Substitutions in a minibinder against an Enterococcus PTS EIIA protein

The target is a PTS EIIA type-1 domain-containing protein from Enterococcus.

Target sequence: MFFNKKKKNETIYNPINGTLKELAQVSDPVFSEKMMGDGFAVIPKEGVLYSPVNGTVSSVFPTKHAVGITTKTGLDVLIHIGIDTVELNGAPFEIFVKEGDAVTPETQLATINLPLLAEKEKESDVMIIFTNMDAIKSIDLKITGDSLHATELGTVVTK

Starting binder sequence: SKEIYEDFKELISKGKPSDEELEAFIEKYLEELKNDPQLAKMFSKLQYYYSRKVHALFVSLVQ

Co-folded model of the target and the binder:
């Protein structure tokens, strides 16, 4: 007989130097209404994007504006760069990871050409969305103020 | 608020839906989508994240 001491906690880190923002404050109702799930946003000050979790890359969108990551705890995380940035066909983004890659909060996922986003009049909000909400028991994140990448924001507990 | 929002959130809550499930969703709400351009725009964007094929169908049926 063995005690199972495995906790279903997933630590969430800030993926990009910037100002933390509640998802409800994002201008696009796809995100602010949590149509794709709960989460948070960051208004980036610098264009280097890291992973918000320890996990495995599950997808990289052809237009490079979004990356999916799945954790060992079974949490599905979508990182979505900017608002309506699918329309730019990847021009602002360089992706450094591919499906199947293991990632940590120190792994660079992408660079973001912030001047180009501003030139194209796109909001630069980076959304971190937990897309499989049925798998989640609780979310406890500290979403306030300026934050450096890899700063621990809190936890998501899976069922 | 709207039934369509809650139905979609439930549809995706278990993970990525099949193309068939996404198509059934479009058929269920087709008239509402055709009569509300802002709603149609939102769901066009949502469908794209789950299936480019179904997104193309959405555009042809709704827009």
């Amino acid at each position: 007989m063995f005690f199972n001491k495995k906790k279903k906690n997933e630590t969430i880190y800030n993926p990009i130097n910037g100002t933390l923002k509640e998802l409800a404050q994002v201008s696009d109702p796809v995100f602010s209404e949590k149509m794709m799930g709960d989460g948070f946003a960051v208004i980036p000050k610098e264009g280097v994007l890291y992973s918000p979790v320890n996990g495995t890359v599950s997808s990289v969108f052809p237009t490079k504006h979004a990356v999916g990551i799945t954790t060992k705890t079974g949490l599905d995380v979508l990182i979505h760069i900017g608002i309506d940035t699918v329309e730019l066909n990847g021009a602002p983004f360089e992706i450094f990871v591919k499906e199947g890659d293991a990632v940590t909060p120190e792994t660079q996922l992408a660079t973001i050409n912030l001047p180009l986003l501003a030139e194209k009049e796109k909001e630069s909000d980076v959304m971190i969305i937990f897309t499989n909400m049925d798998a989640i028991k609780s979310i406890d994140l500290k979403i306030t103020g300026d934050s450096l990448h890899a700063t621990e924001l809190g936890t998501v507990v899976t069922k | 608020s709207k039934e369509i929002y809650e139905d979609f959130k439930e549809l995706i809550s278990k993970g990525k839906p099949s193309d068939e499930e996404l198509e059934a969703f479009i058929e269920k709400y087709l008239e509402e989508l055709k009569n509300d351009p802002q709603l149609a725009k939102m769901f066009s964007k949502l469908q794209y994240y789950y299936s480019r094929k179904v997104h193309a169908l959405f555009v042809s049926l709704v827009q």

Every structure and outcome here comes from computation, with none measured in an assay.

1. The first design makes Y5K in the binder's helix 1, where the tyrosine rests against target M35. With this substitution, predicted affinity climbs sharply. K5 keeps the M35 contact and adds a salt bridge to target E33, so lysine probably suits the site by offering both a hydrocarbon stem and a positive tip. Contacts also shift elsewhere, with binder Y48 moving from target V86 to M36 and L78. This variant becomes the working design.

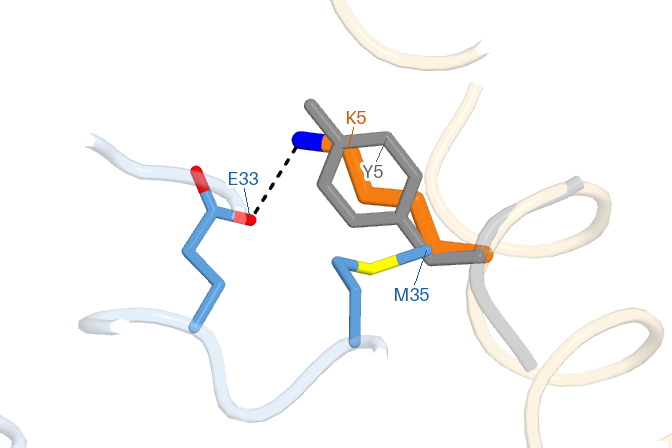
Y5K beside target E33 and M35, with the old side chain in gray, the new one in orange and target residues in blue. Dashes in these pictures mark polar contacts in a single prediction; the text counts only contacts that most of the models share.

2. Y49R replaces a helix 3 tyrosine that touches target M36. Against the target, the Y49R form is predicted to perform far worse than the working design. It has no reliable modelled placement from which to read contacts, but burying a charge against a largely nonpolar surface is a plausible cost. Y49 stays.

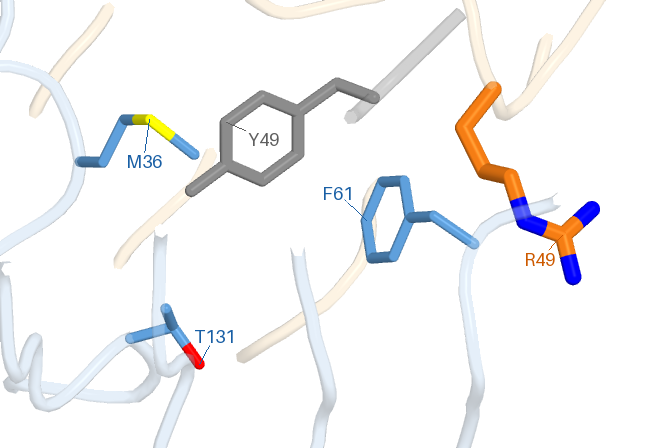
Y49R laid onto the working design's pose, with target M36, F61 and T131.

3. K45Y changes a helix 3 lysine that forms salt bridges with target D28 and D84 and lies against V30. Given K45Y, the variant is expected to fall short of the working design in binding. Y45 hydrogen bonds to target D28 and touches V30, F31 and M36, while binder M42 and F43 lose contact with target P29 and M35, respectively. The ring's packing apparently cannot make up for the lysine's charge pairing, and K45 is retained.

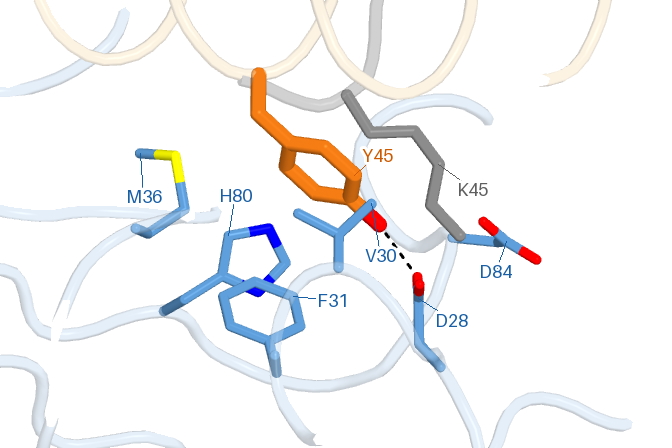
K45Y with the old binder laid onto the new pose, near target D28, V30, F31, M36 and D84.

4. M42H and Y48W come together in helix 3, where M42 contacts target P29 and M35, and Y48 contacts target M36, F61 and L78. Where both are made, computed affinity drops steeply. The binding arrangement becomes uncertain, and neither is kept. Histidine may be too polar or tryptophan too bulky, but their effects cannot be separated.

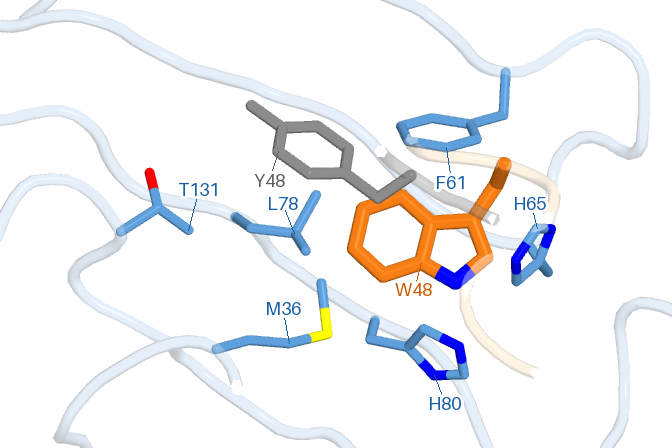
Y48W laid onto the working design's pose, among target M36, F61, H65, L78 and H80.

5. K9N alters a helix 1 lysine that hydrogen bonds to the backbone of target E33 and leans on M35. The K9N form is predicted to bind far less well than the working design, and it is set aside. No dependable complex emerges. Asparagine can hydrogen bond, but it may be too short to reach that backbone while also covering the methionine.

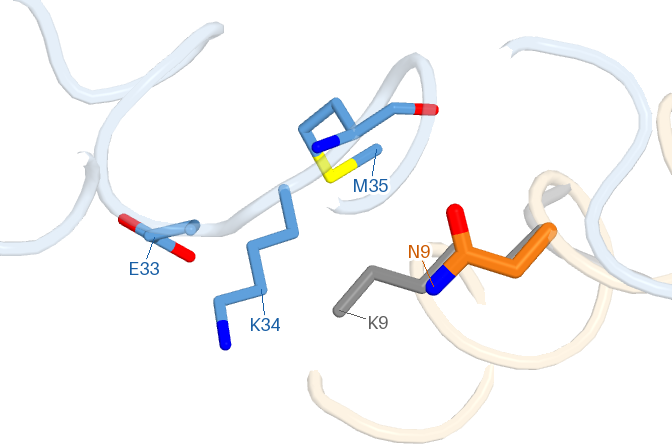
K9N laid onto the working design's pose, beside target E33, K34 and M35.

6. K5V and K45V replace two binder lysines: K5 meets target E33 and M35, and K45 meets target D28, D84 and V30. Given both substitutions, binding is expected to fall far below that of the working design. The binder's position is left unresolved. Valine cannot form salt bridges, a likely reason, though the share of each site is unknown. Both lysines remain.

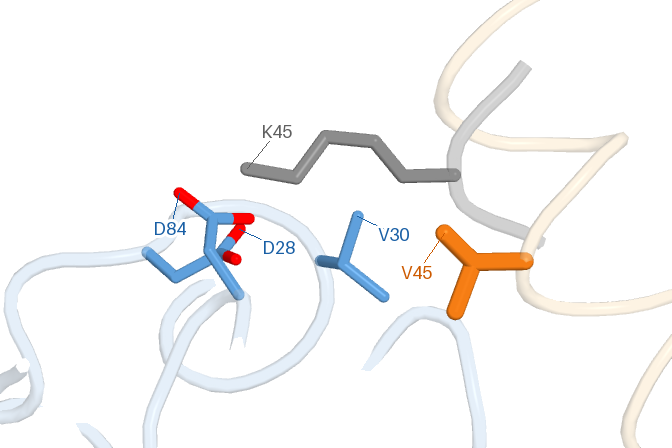
K45V near target D28, V30 and D84.

7. Y49I puts a branched aliphatic residue in place of the helix 3 tyrosine touching target M36. Where Y49I is made, predicted affinity rises greatly. I49 contacts target M36 and F61, binder L46 gains contacts with target V30 and M35, and binder Y48 returns to target V86. A smaller nonpolar side chain may let the helix settle more comfortably on this hydrophobic patch. Y49I joins Y5K in the working design.

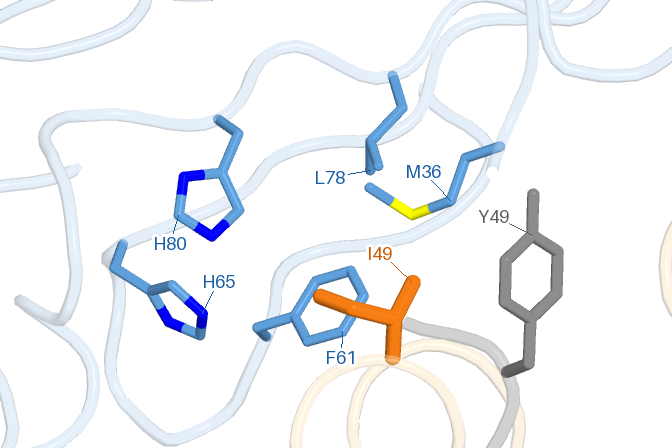
Y49I with the old binder laid onto the new pose, among target M36, F61, H65, L78 and H80.

8. I49L exchanges that isoleucine, seated against target M36 and F61, for its isomer. In the prediction, the I49L form performs about on a par with the working design. Leucine keeps both partners and also reaches target H80, suggesting that size and nonpolar character matter more here than branching. The working design keeps I49.

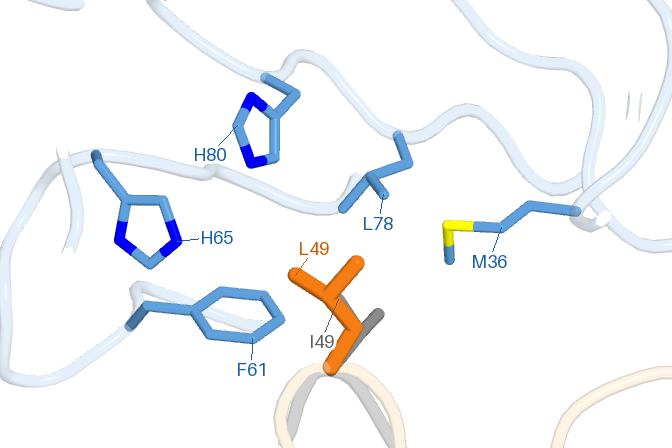
I49L with target M36, F61, H65, L78 and H80.

9. K45Y is now made with I49 present, again replacing the binder lysine that pairs with target D28 and D84 and touches V30. Given K45Y, the variant is expected to trail the working design by a wide margin. This time no trustworthy placement is found. Losses in both backgrounds suggest that these aspartates favor a positive partner, and K45 stays.

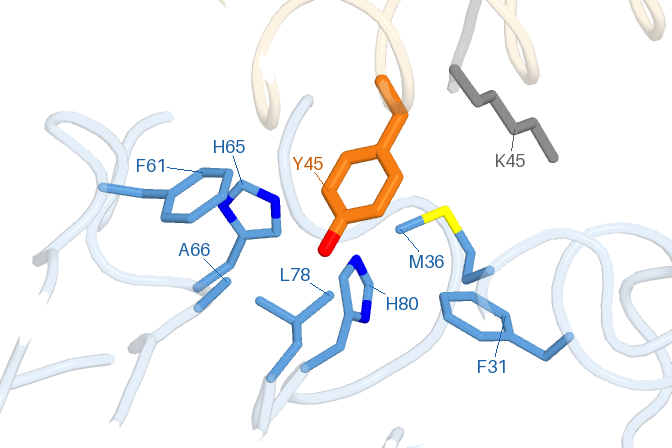
K45Y with target F31, M36, F61, H65, L78 and H80.

10. K9G removes the helix 1 side chain that reaches target M35 and the backbone of E33. With glycine here, modelled affinity falls sharply. The complex is too uncertain to inspect, and the substitution is dropped. As with asparagine, lost reach is a likely cause, and glycine may also loosen the helix.

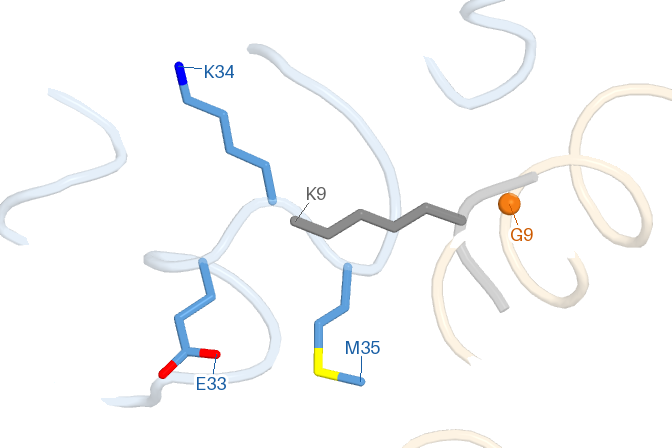
K9G beside target E33, K34 and M35.

11. The next design combines S13F and M42I. Binder S13, at the end of helix 1, makes backbone hydrogen bonds with target M133 and D134 and a further hydrogen bond to D134, while binder M42 touches target P29 and M35. This form is predicted to perform worse than the working design. F13 keeps the backbone bonds and contacts target M36, G37 and M133, but I42 loses M35, and binder K14 loses its salt bridge to target D134. Either loss could contribute, and neither substitution is carried forward.

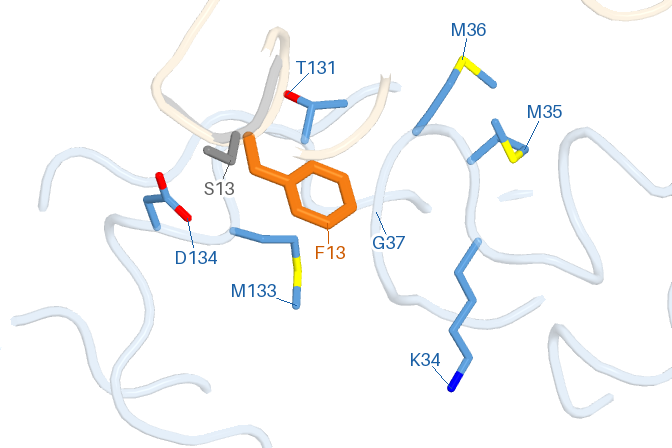
S13F among target M35, M36, G37, M133 and D134.

12. L46Y and R52V change a helix 3 leucine nestled among target V30, M35 and M36, and a helix 4 arginine resting on target P62. Given this pair, the variant is expected to bind far more weakly than the working design. It has no convincing bound arrangement and is discarded. Tyrosine may crowd the leucine's site, although R52V could also be responsible.

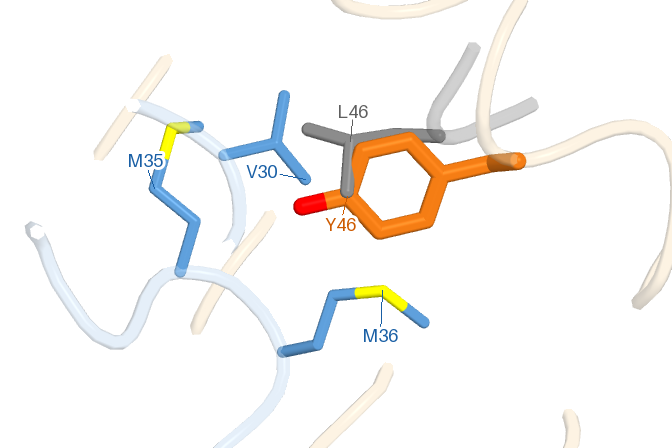
L46Y with target V30, M35 and M36.

13. K5M replaces the binder lysine that pairs with target E33 and lies along M35. Where K5M is made, computed affinity declines steeply. No reliable structure of the complex results. Methionine has similar length but no charge, so this outcome, like the comparison with tyrosine, points to the salt bridge as lysine's likely advantage. K5 is retained.

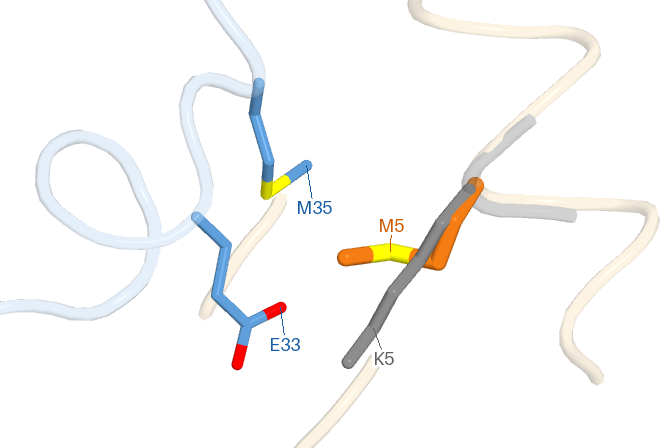
K5M beside target E33 and M35.

14. F8M changes the helix 1 phenylalanine that contacts target M35. Against the target, the F8M form is predicted to fare much worse than the working design. M8 still touches M35, while binder K14 loses its contact and salt bridge with target D134. The local contacts do not explain so large a drop, though the ring may help brace the binder's helices. F8 stays.

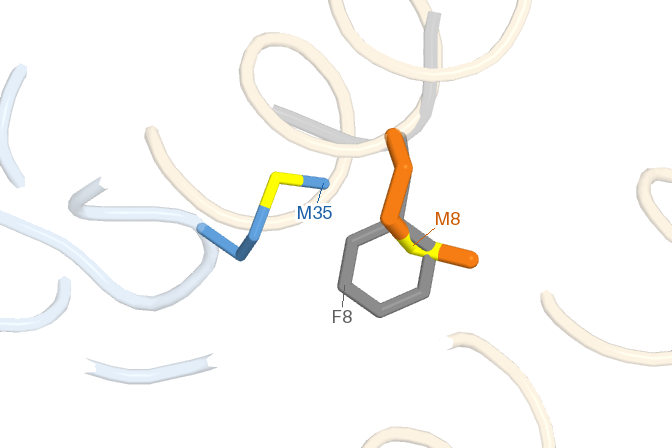
F8M next to target M35.

15. M42V shortens the helix 3 side chain spanning target P29 and M35. Given M42V, the variant is expected to fall far short of the working design in binding. Its placement is uncertain, and M42 is kept. Methionine's flexible, nonpolar reach probably matters, a reading that also fits the paired designs containing histidine or isoleucine here.

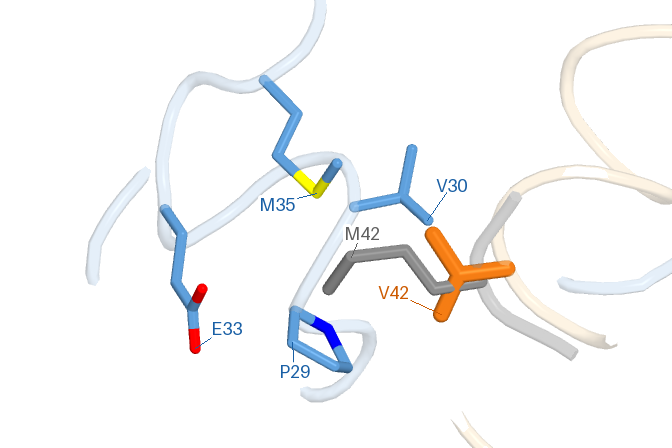
M42V with target P29, V30, E33 and M35.

16. R52M replaces the helix 4 arginine lying against target P62. With this substitution, predicted affinity is roughly preserved. M52 touches the same proline, which suggests that the contact relies on arginine's hydrocarbon stem more than its charge. The working design retains R52.

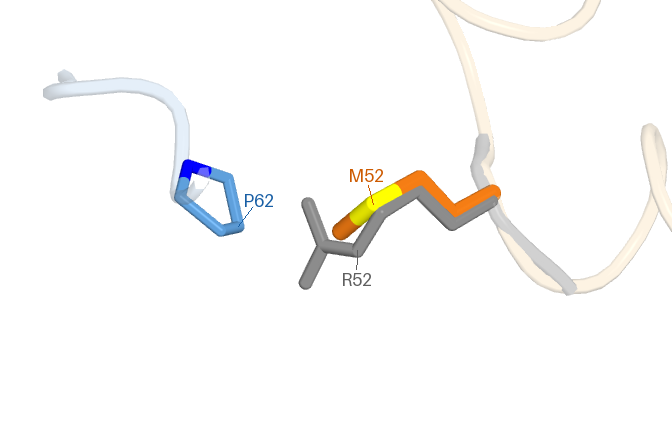
R52M next to target P62.

17. Y48F and R52P alter the binder residues touching target V86 and P62, respectively. This form is computed to perform worse than the working design and is not adopted. F48 still meets V86, whereas P52 makes no lasting contact with the target. Proline may also distort helix 4, but a cost from losing the tyrosine hydroxyl cannot be excluded.

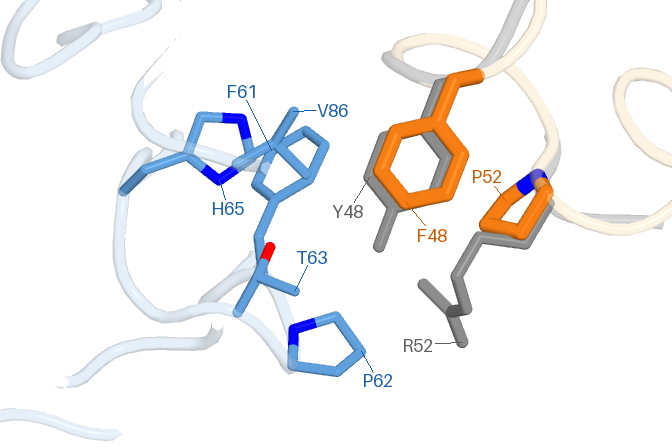
Y48F and R52P with target F61, P62, T63, H65 and V86.

18. I12V and S13R change neighbors in helix 1. I12 contacts target M36, while S13 bonds to the backbone of target M133 and D134 and makes a further hydrogen bond to D134. Given both substitutions, the variant is expected to surpass the working design in binding. V12 only grazes target M35, M36 and T131. R13 keeps the backbone bonds, lies against M133 and D134, and forms a salt bridge with D134 as binder K14 gives up its own. That pairing may explain the gain, but neither substitution is tested alone. Both are carried forward.

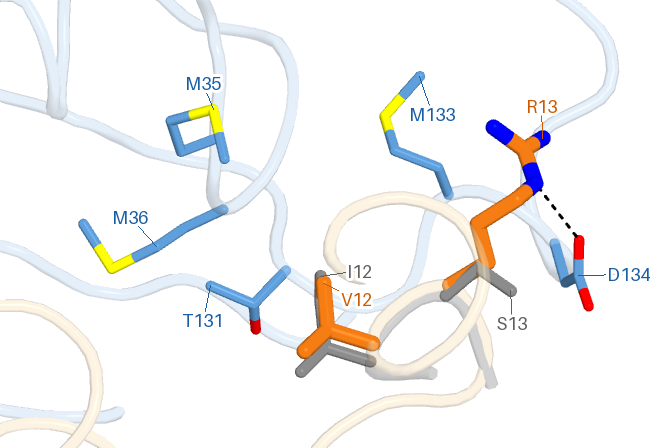
I12V and S13R with target M35, M36, T131, M133 and D134.

The best design overall carries Y5K, I12V, S13R and Y49I. Its interface is modelled with confidence, and it is predicted to bind far better than the starting binder.

Final binder sequence: SKEIKEDFKELVRKGKPSDEELEAFIEKYLEELKNDPQLAKMFSKLQYIYSRKVHALFVSLVQ

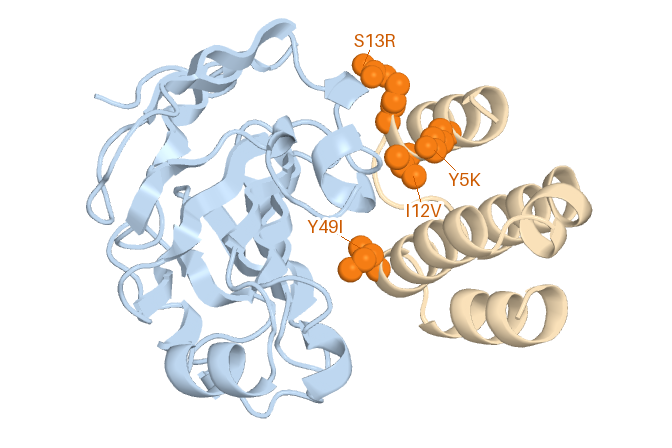
The whole final complex, with the target in pale blue, the binder in pale orange and side chains that differ from the start as orange spheres.

Against this target, the predictions favor a nonpolar center bordered by positive charges. Binder F8, M42, F43, L46, I49 and Y50 cover target M35 and M36. Within that center, the preferred choices are phenylalanine at 8, methionine at 42, and isoleucine or leucine at 49. Around it, binder K5 pairs with target E33, binder K45 pairs with target D28 and D84, and binder K9 reaches the target's backbone at E33. Binder R13, facing target D134, is favored together with V12, while position 52 accepts arginine or methionine against target P62.

The predictions argue against uncharged replacements at binder positions 5 and 45, short side chains at 9 and 42, methionine at 8, and arginine or tyrosine at 49. Phenylalanine at 13, tyrosine at 46, tryptophan or phenylalanine at 48, and valine or proline at 52 appear only in unfavorable pairs, so the case against each is less certain.